User: The target is an SRPBCC family protein from Gammaproteobacteria.

Target sequence: MILLAKKDITLNVDTEKAYSYLTNMENYGDWFPGVSSIASANNLAHSAVGKKYTEHLTLPTGESTLTIEVTRSEQNTAFYTEGDLHPLYPAMAMTFKRLNKNDTQFTIEYFSRSQEATLNQGMLSSLQNDLSERLDIAETNLQRIFA

Starting minibinder: MIEELLKRIEEVKKASEESYEINQKRFGSGEYKNSFDVWLDAAQLKKEAEKVENDPNLTEEEKEKKLEELEKKIEILESQ

All structures and binding effects here are computed predictions, not measurements.

In the first trial, had the binder carried D37→T, L40→I and A43→Y, would it be predicted to hold on more firmly? In its second helix, D37 rests against target L59 and P60, L40 grazes target L59 and L85 through P87, and A43 meets target P87.

Expert: No, less firmly in the prediction. T37 keeps only target P60, I40 settles against target L59, and Y43 stays on target P87. Binder K47 loses its hydrogen bond to target Y89, which may contribute, but no single mutation can be blamed.

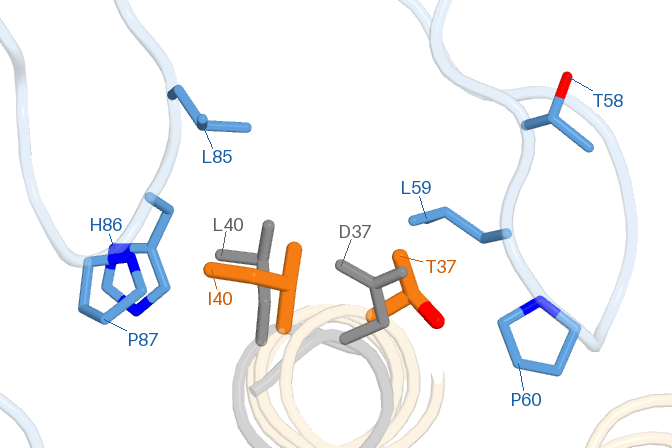
L40→I and D37→T near target L59, P60 and P87, with old side chains gray, new ones orange and target residues blue. Throughout, dashed lines are the polar contacts of just the one model drawn; some don't hold up in repeat predictions, and the text doesn't count them.

User: Suppose Y20→Q, Q44→N and K73→T are introduced. First-helix Y20 lies against target G122, M123 and S126, Q44 hydrogen-bonds to target H86's backbone, and third-helix K73 touches target T61. What happens?

Expert: Predicted binding weakens greatly, and no reliable bound arrangement emerges. Shorter side chains on every helix may withdraw too much support at once.

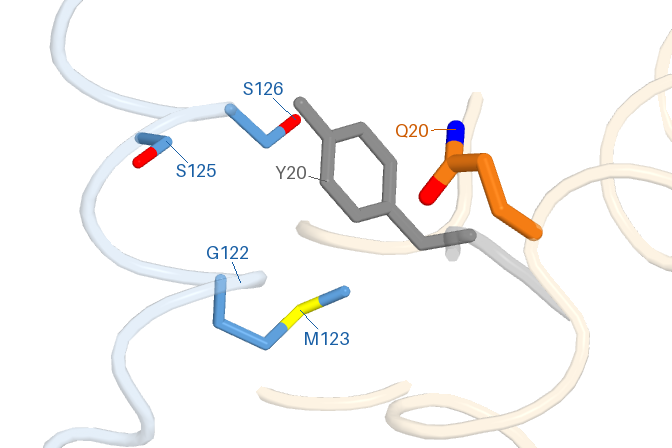
Y20→Q overlaid on the earlier pose, beside target G122, M123 and S126.

User: What would you expect from D41→E alone? Binder D41 sits against the target's L59, P60 and T61, hydrogen-bonding to T61's side chain and backbone.

Expert: Expect weaker binding. E41 keeps those hydrogen bonds but loses target P60. The charge is unchanged, so the extra length probably fits this loop less well in this design.

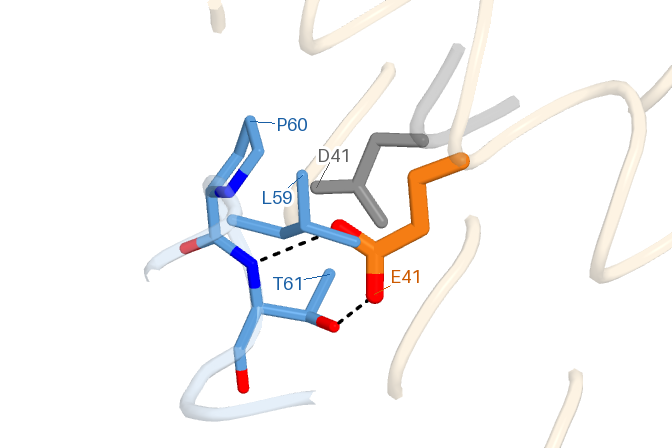
D41→E beside target L59, P60 and T61.

User: Does pairing D41→E with E17→Q give better predicted affinity than the running best, still the starting design? First-helix E17 touches target N120.

Expert: No, predicted affinity is far poorer. E41 behaves as before, while Q17 hydrogen-bonds to target N120 and reaches M123. Binder Y32 gains target S126, and binder K33 forms a salt bridge with target D130. These gains leave the decline unexplained.

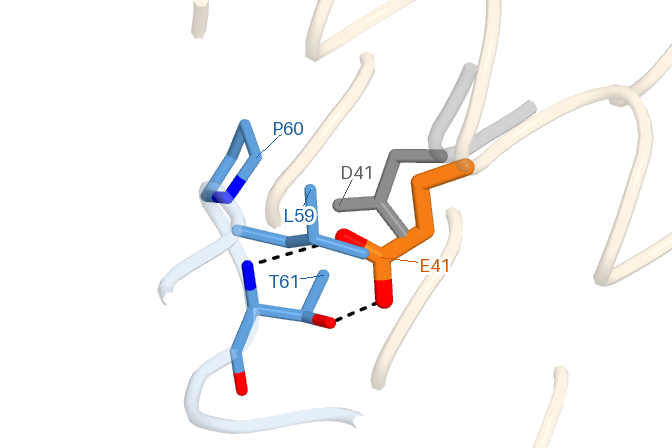
D41→E in the paired variant, with target L59, P60 and T61.

User: Could you say whether the modelled binder attaches better after D41→M, which replaces the carboxylate bonded to target T61?

Expert: No, it is predicted to attach far less well, with no dependable placement. Methionine cannot reproduce the carboxylate's hydrogen bonds, which suggests that target T61 needs a polar partner.

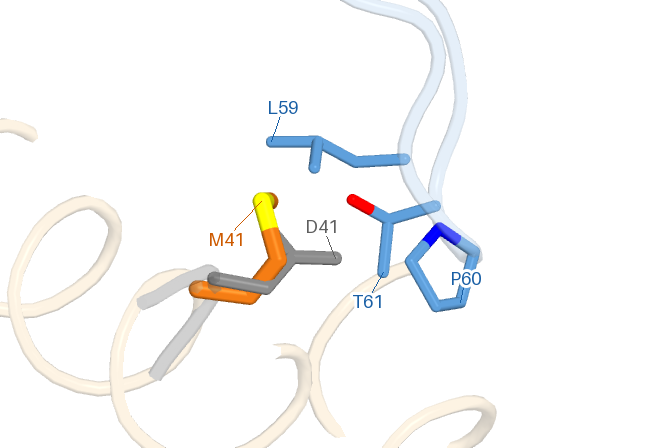
D41→M beside target L59, P60 and T61.

User: Might the F27→T variant be expected to bind more poorly? F27 sits in the loop after the binder's first helix, without lasting target contact.

Expert: No, predicted binding is similar, and the running best stays. T27 also makes no lasting contact, which probably explains the indifference, although binder Y20 slips off target M123.

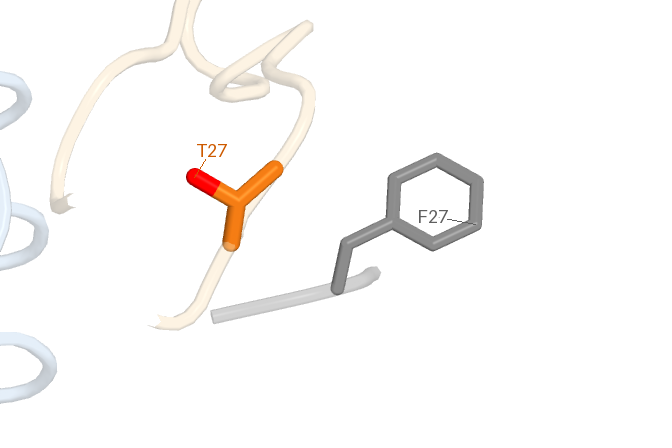
F27→T with the old binder overlaid on the new pose and no target residue near enough to draw.

User: Had the binder carried V38→N, would its predicted hold be firmer? Second-helix V38 only brushes target P60.

Expert: No, the predicted hold is far weaker, and the binder's position becomes uncertain. So slight a contact hardly explains this. Valine may support the binder's own packing in a way polar asparagine cannot.

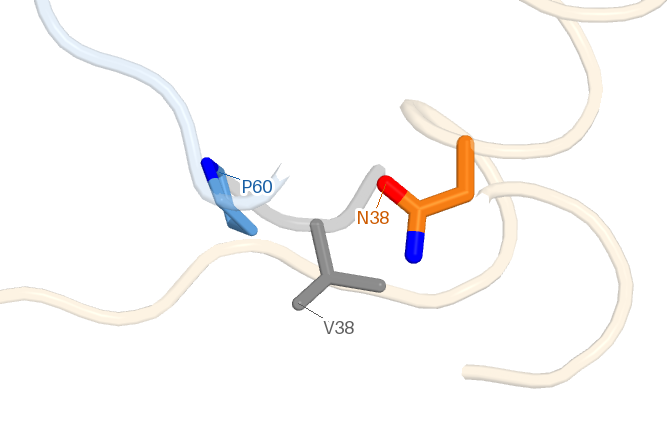
V38→N overlaid on the earlier pose, near target P60.

User: Suppose F36→Y, D41→E and L77→I come together. Binder F36 lies against target M123 and L127, while D41 and third-helix L77 both meet target P60 and T61. What happens?

Expert: Binding is predicted to weaken sharply, leaving no trustworthy complex. A hydroxyl may be unwelcome in the hydrophobic patch, or isoleucine's branching may disturb the helix, but neither is tested alone.

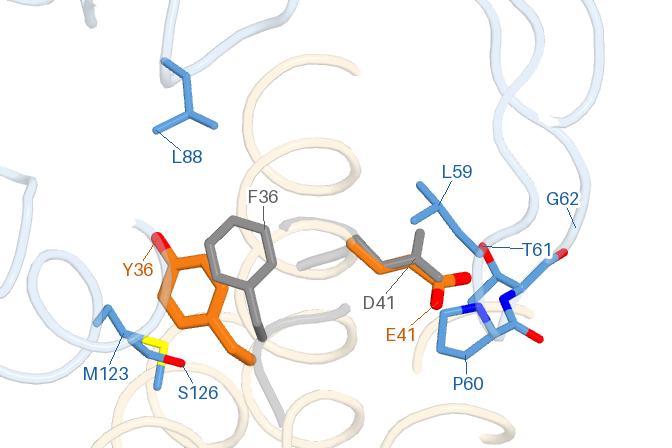
F36→Y and D41→E overlaid on the earlier pose, near target P60, T61, L88 and M123.

User: What would you expect from D37→Y and I76→D? Binder D37 contacts target L59 and P60, and third-helix I76 leans on target T61.

Expert: Expect weaker binding. Y37 keeps target P60 and hydrogen-bonds to target R134, and binder K33 pairs with target D130, but D76 scarcely reaches target T61. Replacing that hydrophobic support with a charge may outweigh the gains.

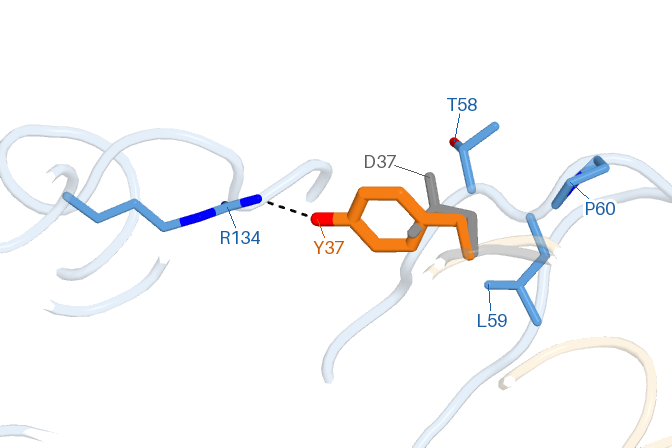
D37→Y near target L59, P60 and R134.

User: Does Y20→K improve predicted affinity? Besides covering target G122 and M123, binder Y20 hydrogen-bonds to target S126's backbone.

Expert: No, predicted affinity is about equal, and the mutation is not kept. K20 has no persistent target contact, but binder K33 no longer sits near the similarly charged target R134. Reduced repulsion may offset the lost packing.

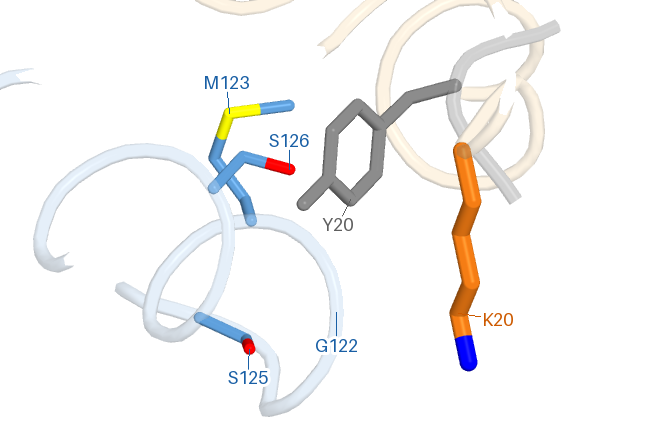
Y20→K beside target G122, M123 and S126.

User: Could you say whether the modelled binder attaches better after E18→K and K25→G? Neither first-helix E18 nor K25, in the following loop, steadily touches the target.

Expert: Yes, it is predicted to attach better, and becomes the running best. K18 makes no steady contact, but G25 forms a backbone-to-backbone hydrogen bond with target D130. Binder Q24 bonds to target N129, binder F27 reaches target P33, and binder K33 no longer crowds target R134. Glycine's flexibility plausibly lets the loop settle onto the target, though its effect is not separated from K18's.

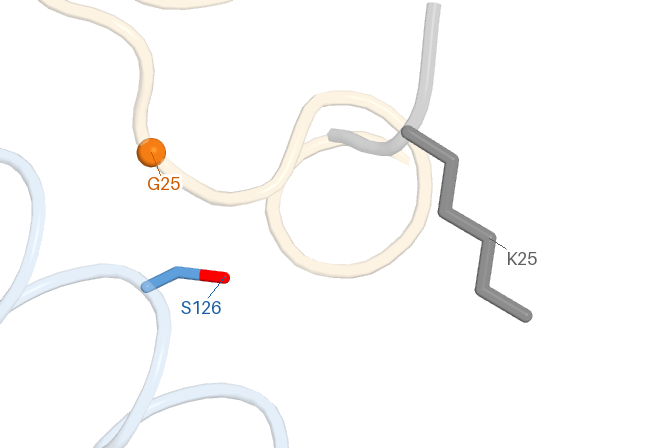
K25→G near target S126, with the old binder overlaid on the new pose.

User: Might adding E17→Q, F27→T and D41→E be expected to weaken binding? Binder E17 now hydrogen-bonds to target N120, F27 nestles among target P33, E133, R134 and I137, and D41 still holds target T61.

Expert: No, predicted binding is similar, so the running best stands. T27 gives up the ring's packing and E41 loses target P60, while Q17 and binder E21 both gain contact with target M123. Gains and losses may cancel.

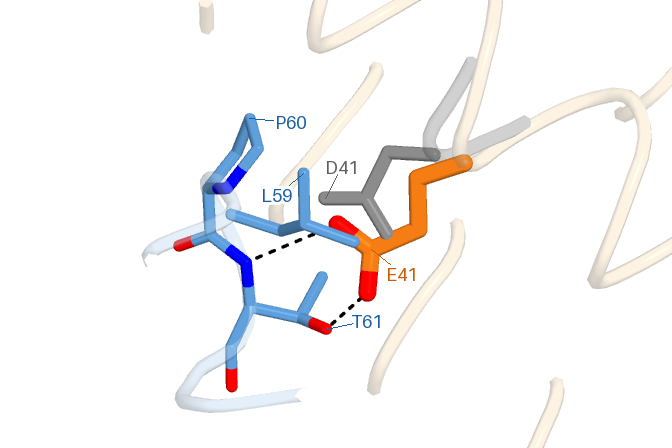
D41→E against target L59, P60 and T61.

User: Had the running best carried G25→R and L40→F, would its predicted hold be firmer? G25's backbone bonds to target D130, and L40 touches target L85.

Expert: No, the predicted hold is much weaker. F40 spreads across target L57, L59, L85 and P87, but R25 disengages, and the binder loop loses its links to target N129 and P33. Removing glycine may undo the loop's fit, or the bulky ring may displace it.

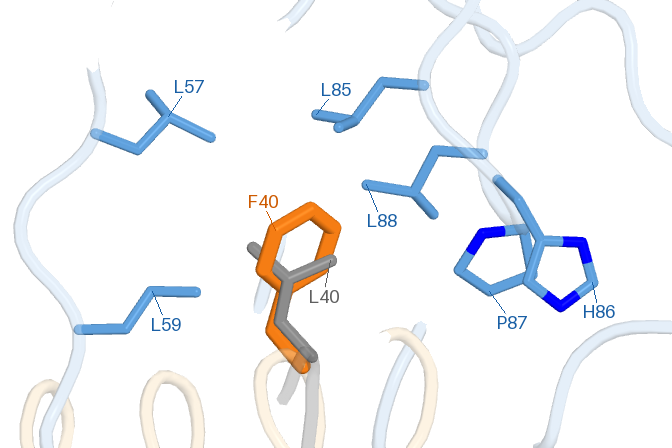
L40→F among target L57, L59, L85 and P87.

User: Suppose E21→Y and Q44→V are introduced. First-helix E21 hydrogen-bonds to target N120 and touches G122, while binder Q44 bonds to target S64 and H86. What happens?

Expert: Predicted binding falls steeply, with no convincing docked position. Valine's side chain cannot hydrogen-bond, and tyrosine is bulkier than glutamate, so disrupted polar contacts are a plausible cause.

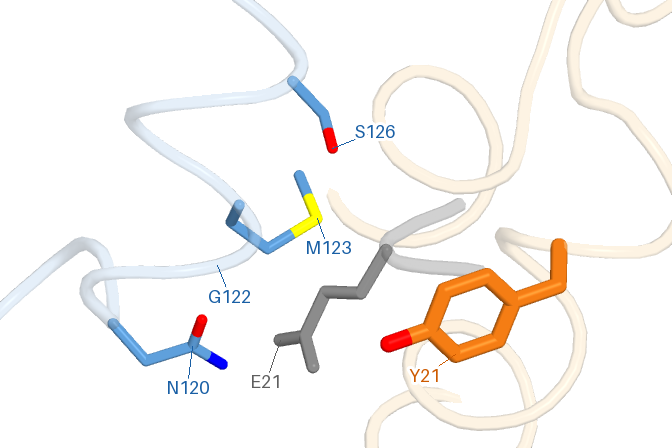
E21→Y overlaid on the earlier pose, near target N120, G122 and M123.

User: What would you expect from F27→T, D37→L and D41→E? Binder F27 occupies the target patch around P33 and E133, both aspartates touch target L59 and P60, and D41 bonds to target T61.

Expert: Expect stronger binding, making this the running best. T27 keeps a backbone hydrogen bond to target E133, L37 rests on target P60, and E41 retains the bonds to target T61. Binder G30 and Y32 now engage target R134, although G25's backbone bond disappears. Nonpolar leucine may suit the proline ring: the other two mutations brought no gain alongside E17→Q, but D37→L is never tested alone.

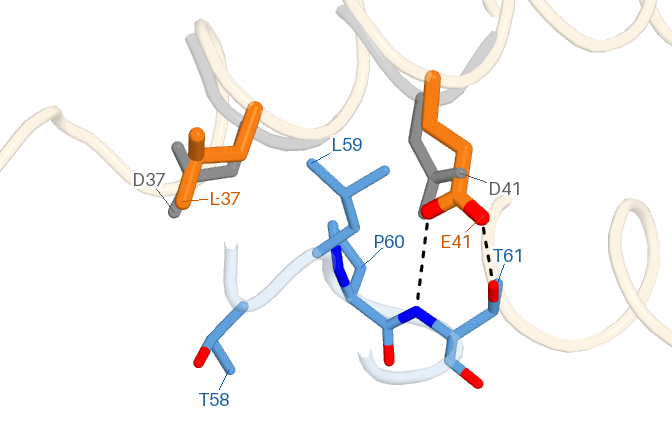
D41→E and D37→L beside target T58, L59, P60 and T61.

User: Does Q24→S give better predicted affinity than this running best? In the binder loop, Q24 now only skims target S126 and N129.

Expert: Yes, predicted affinity is better, and the mutation is carried forward. S24 skims the same residues, but binder R26 gains a hydrogen bond to target S132, Y20's backbone bonds to target S126, and Y32 reaches target L57. Despite lost bonds to target N120 and M123, the smaller side chain seems to help indirectly, perhaps by letting its neighbors settle.

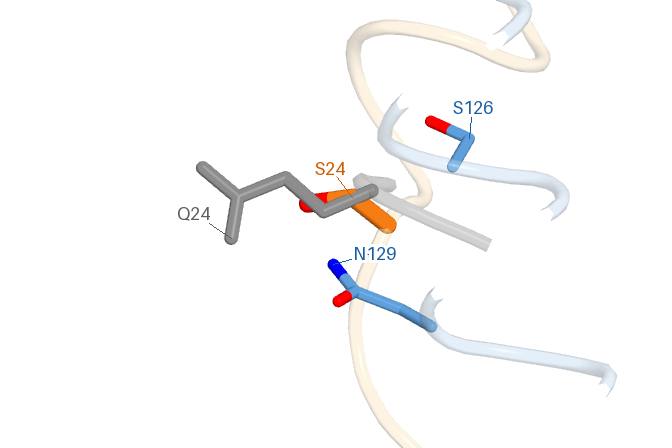
Q24→S near target S126 and N129.

User: Could you say whether the modelled binder attaches better after E31→W and Q80→Y? Loop residue E31 grazes target R134, and terminal Q80 touches target P60.

Expert: No, it is predicted to attach far less well. W31 finds no stable partner, while Y80 adds a hydrogen bond to target P60's backbone. The binder shifts, and its Y20 loses packing against target L127 and a bond to target D130. That displacement may cost more than the new bond provides.

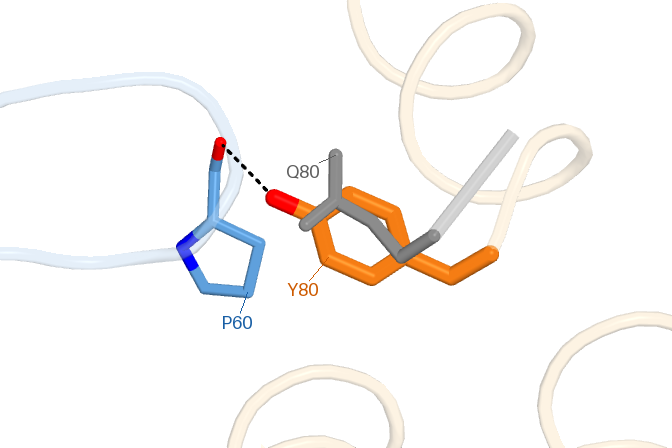
Q80→Y beside target P60.

User: Might a variant with L37→M, I76→L and L77→K be expected to bind more poorly? Binder L37 touches target P60, I76 touches target T61, and L77 touches both.

Expert: Yes, much poorer binding is expected, and no clear binding mode remains. Lysine puts a charge into a hydrophobic cluster, a plausible cause, though the other shape changes may also matter.

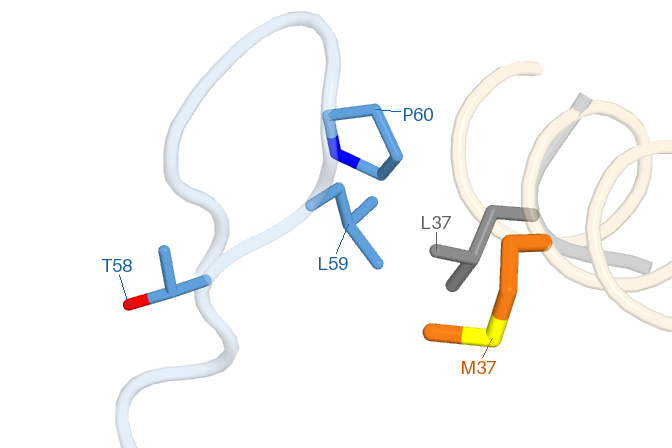
L37→M near target T58, L59 and P60.

User: Had the binder carried R26→Q, Y32→F and L37→Q, would its predicted hold be firmer? R26 meets target S132 and E133 and forms a salt bridge with target D136. Y32 lies against target G34, L57 and R134, and L37 against target P60.

Expert: No, the predicted hold is far weaker. Q26 lets go, F32 moves to target S126, L127 and D130, and Q37 touches target L59 and P60. The lost salt bridge and relocated ring probably loosen the loop, but their shares cannot be separated.

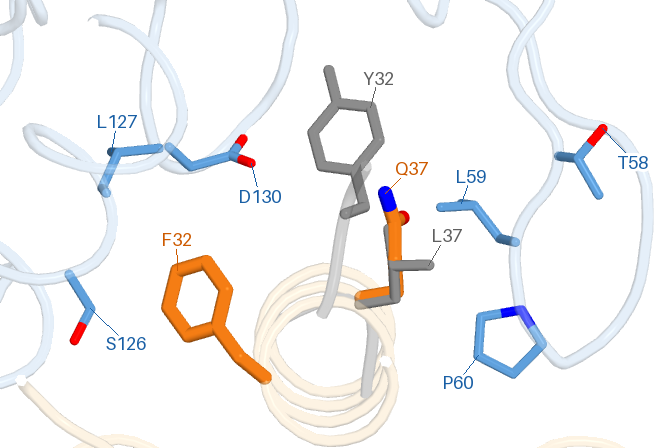
Y32→F and L37→Q near target L59, P60, L127 and D130, with the old binder overlaid on the new pose.

User: Which design is best overall?

Expert: The one carrying E18→K, Q24→S, K25→G, F27→T, D37→L and D41→E, which is predicted to bind far better than the start, with a confidently modelled interface.

Final sequence: MIEELLKRIEEVKKASEKSYEINSGRTGSGEYKNSFLVWLEAAQLKKEAEKVENDPNLTEEEKEKKLEELEKKIEILESQ

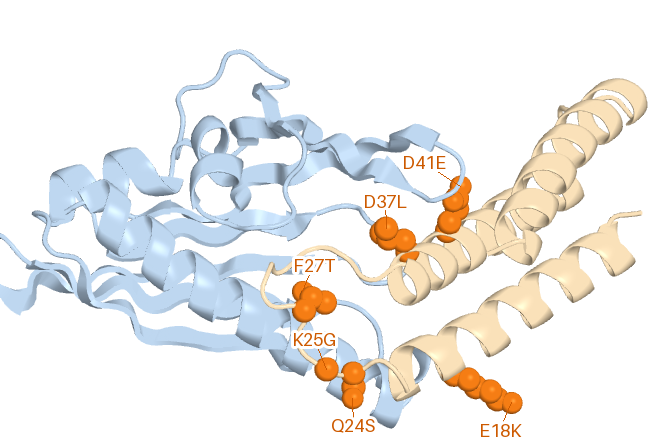
The final complex, with the target pale blue, the binder pale orange and side chains that differ from the start as orange spheres.

User: What does this target want from a binder?

Expert: At target P60 and T61, the predictions favor a hydrogen-bonding carboxylate at binder position 41, surrounded by hydrophobic L37, I76 and L77. Its preferred length depends on context: glutamate loses alone but belongs to the best combination.

Binder F36, W39, L40 and A43 supply nonpolar surface for target L85, P87, L88, L119, M123 and L127. Around them, binder E21, Q44 and K47 hydrogen-bond to target N120, H86 and Y89, respectively. Binder Y20 lies along the target helix, although it is replaceable in the starting design.

Farther along that helix, the predictions favor a binder loop with small residues at 24 and 25, positive R26 and K33 facing target D136 and D130, and Y32 against target R134.

They disfavor methionine at binder position 41 and asparagine at 38 and, less certainly because the mutations come in groups, charges at 76 or 77 and removal of Q44 or R26. Extra local contacts from a bulky aromatic are no guarantee of better predicted binding when the rest of the interface gives way.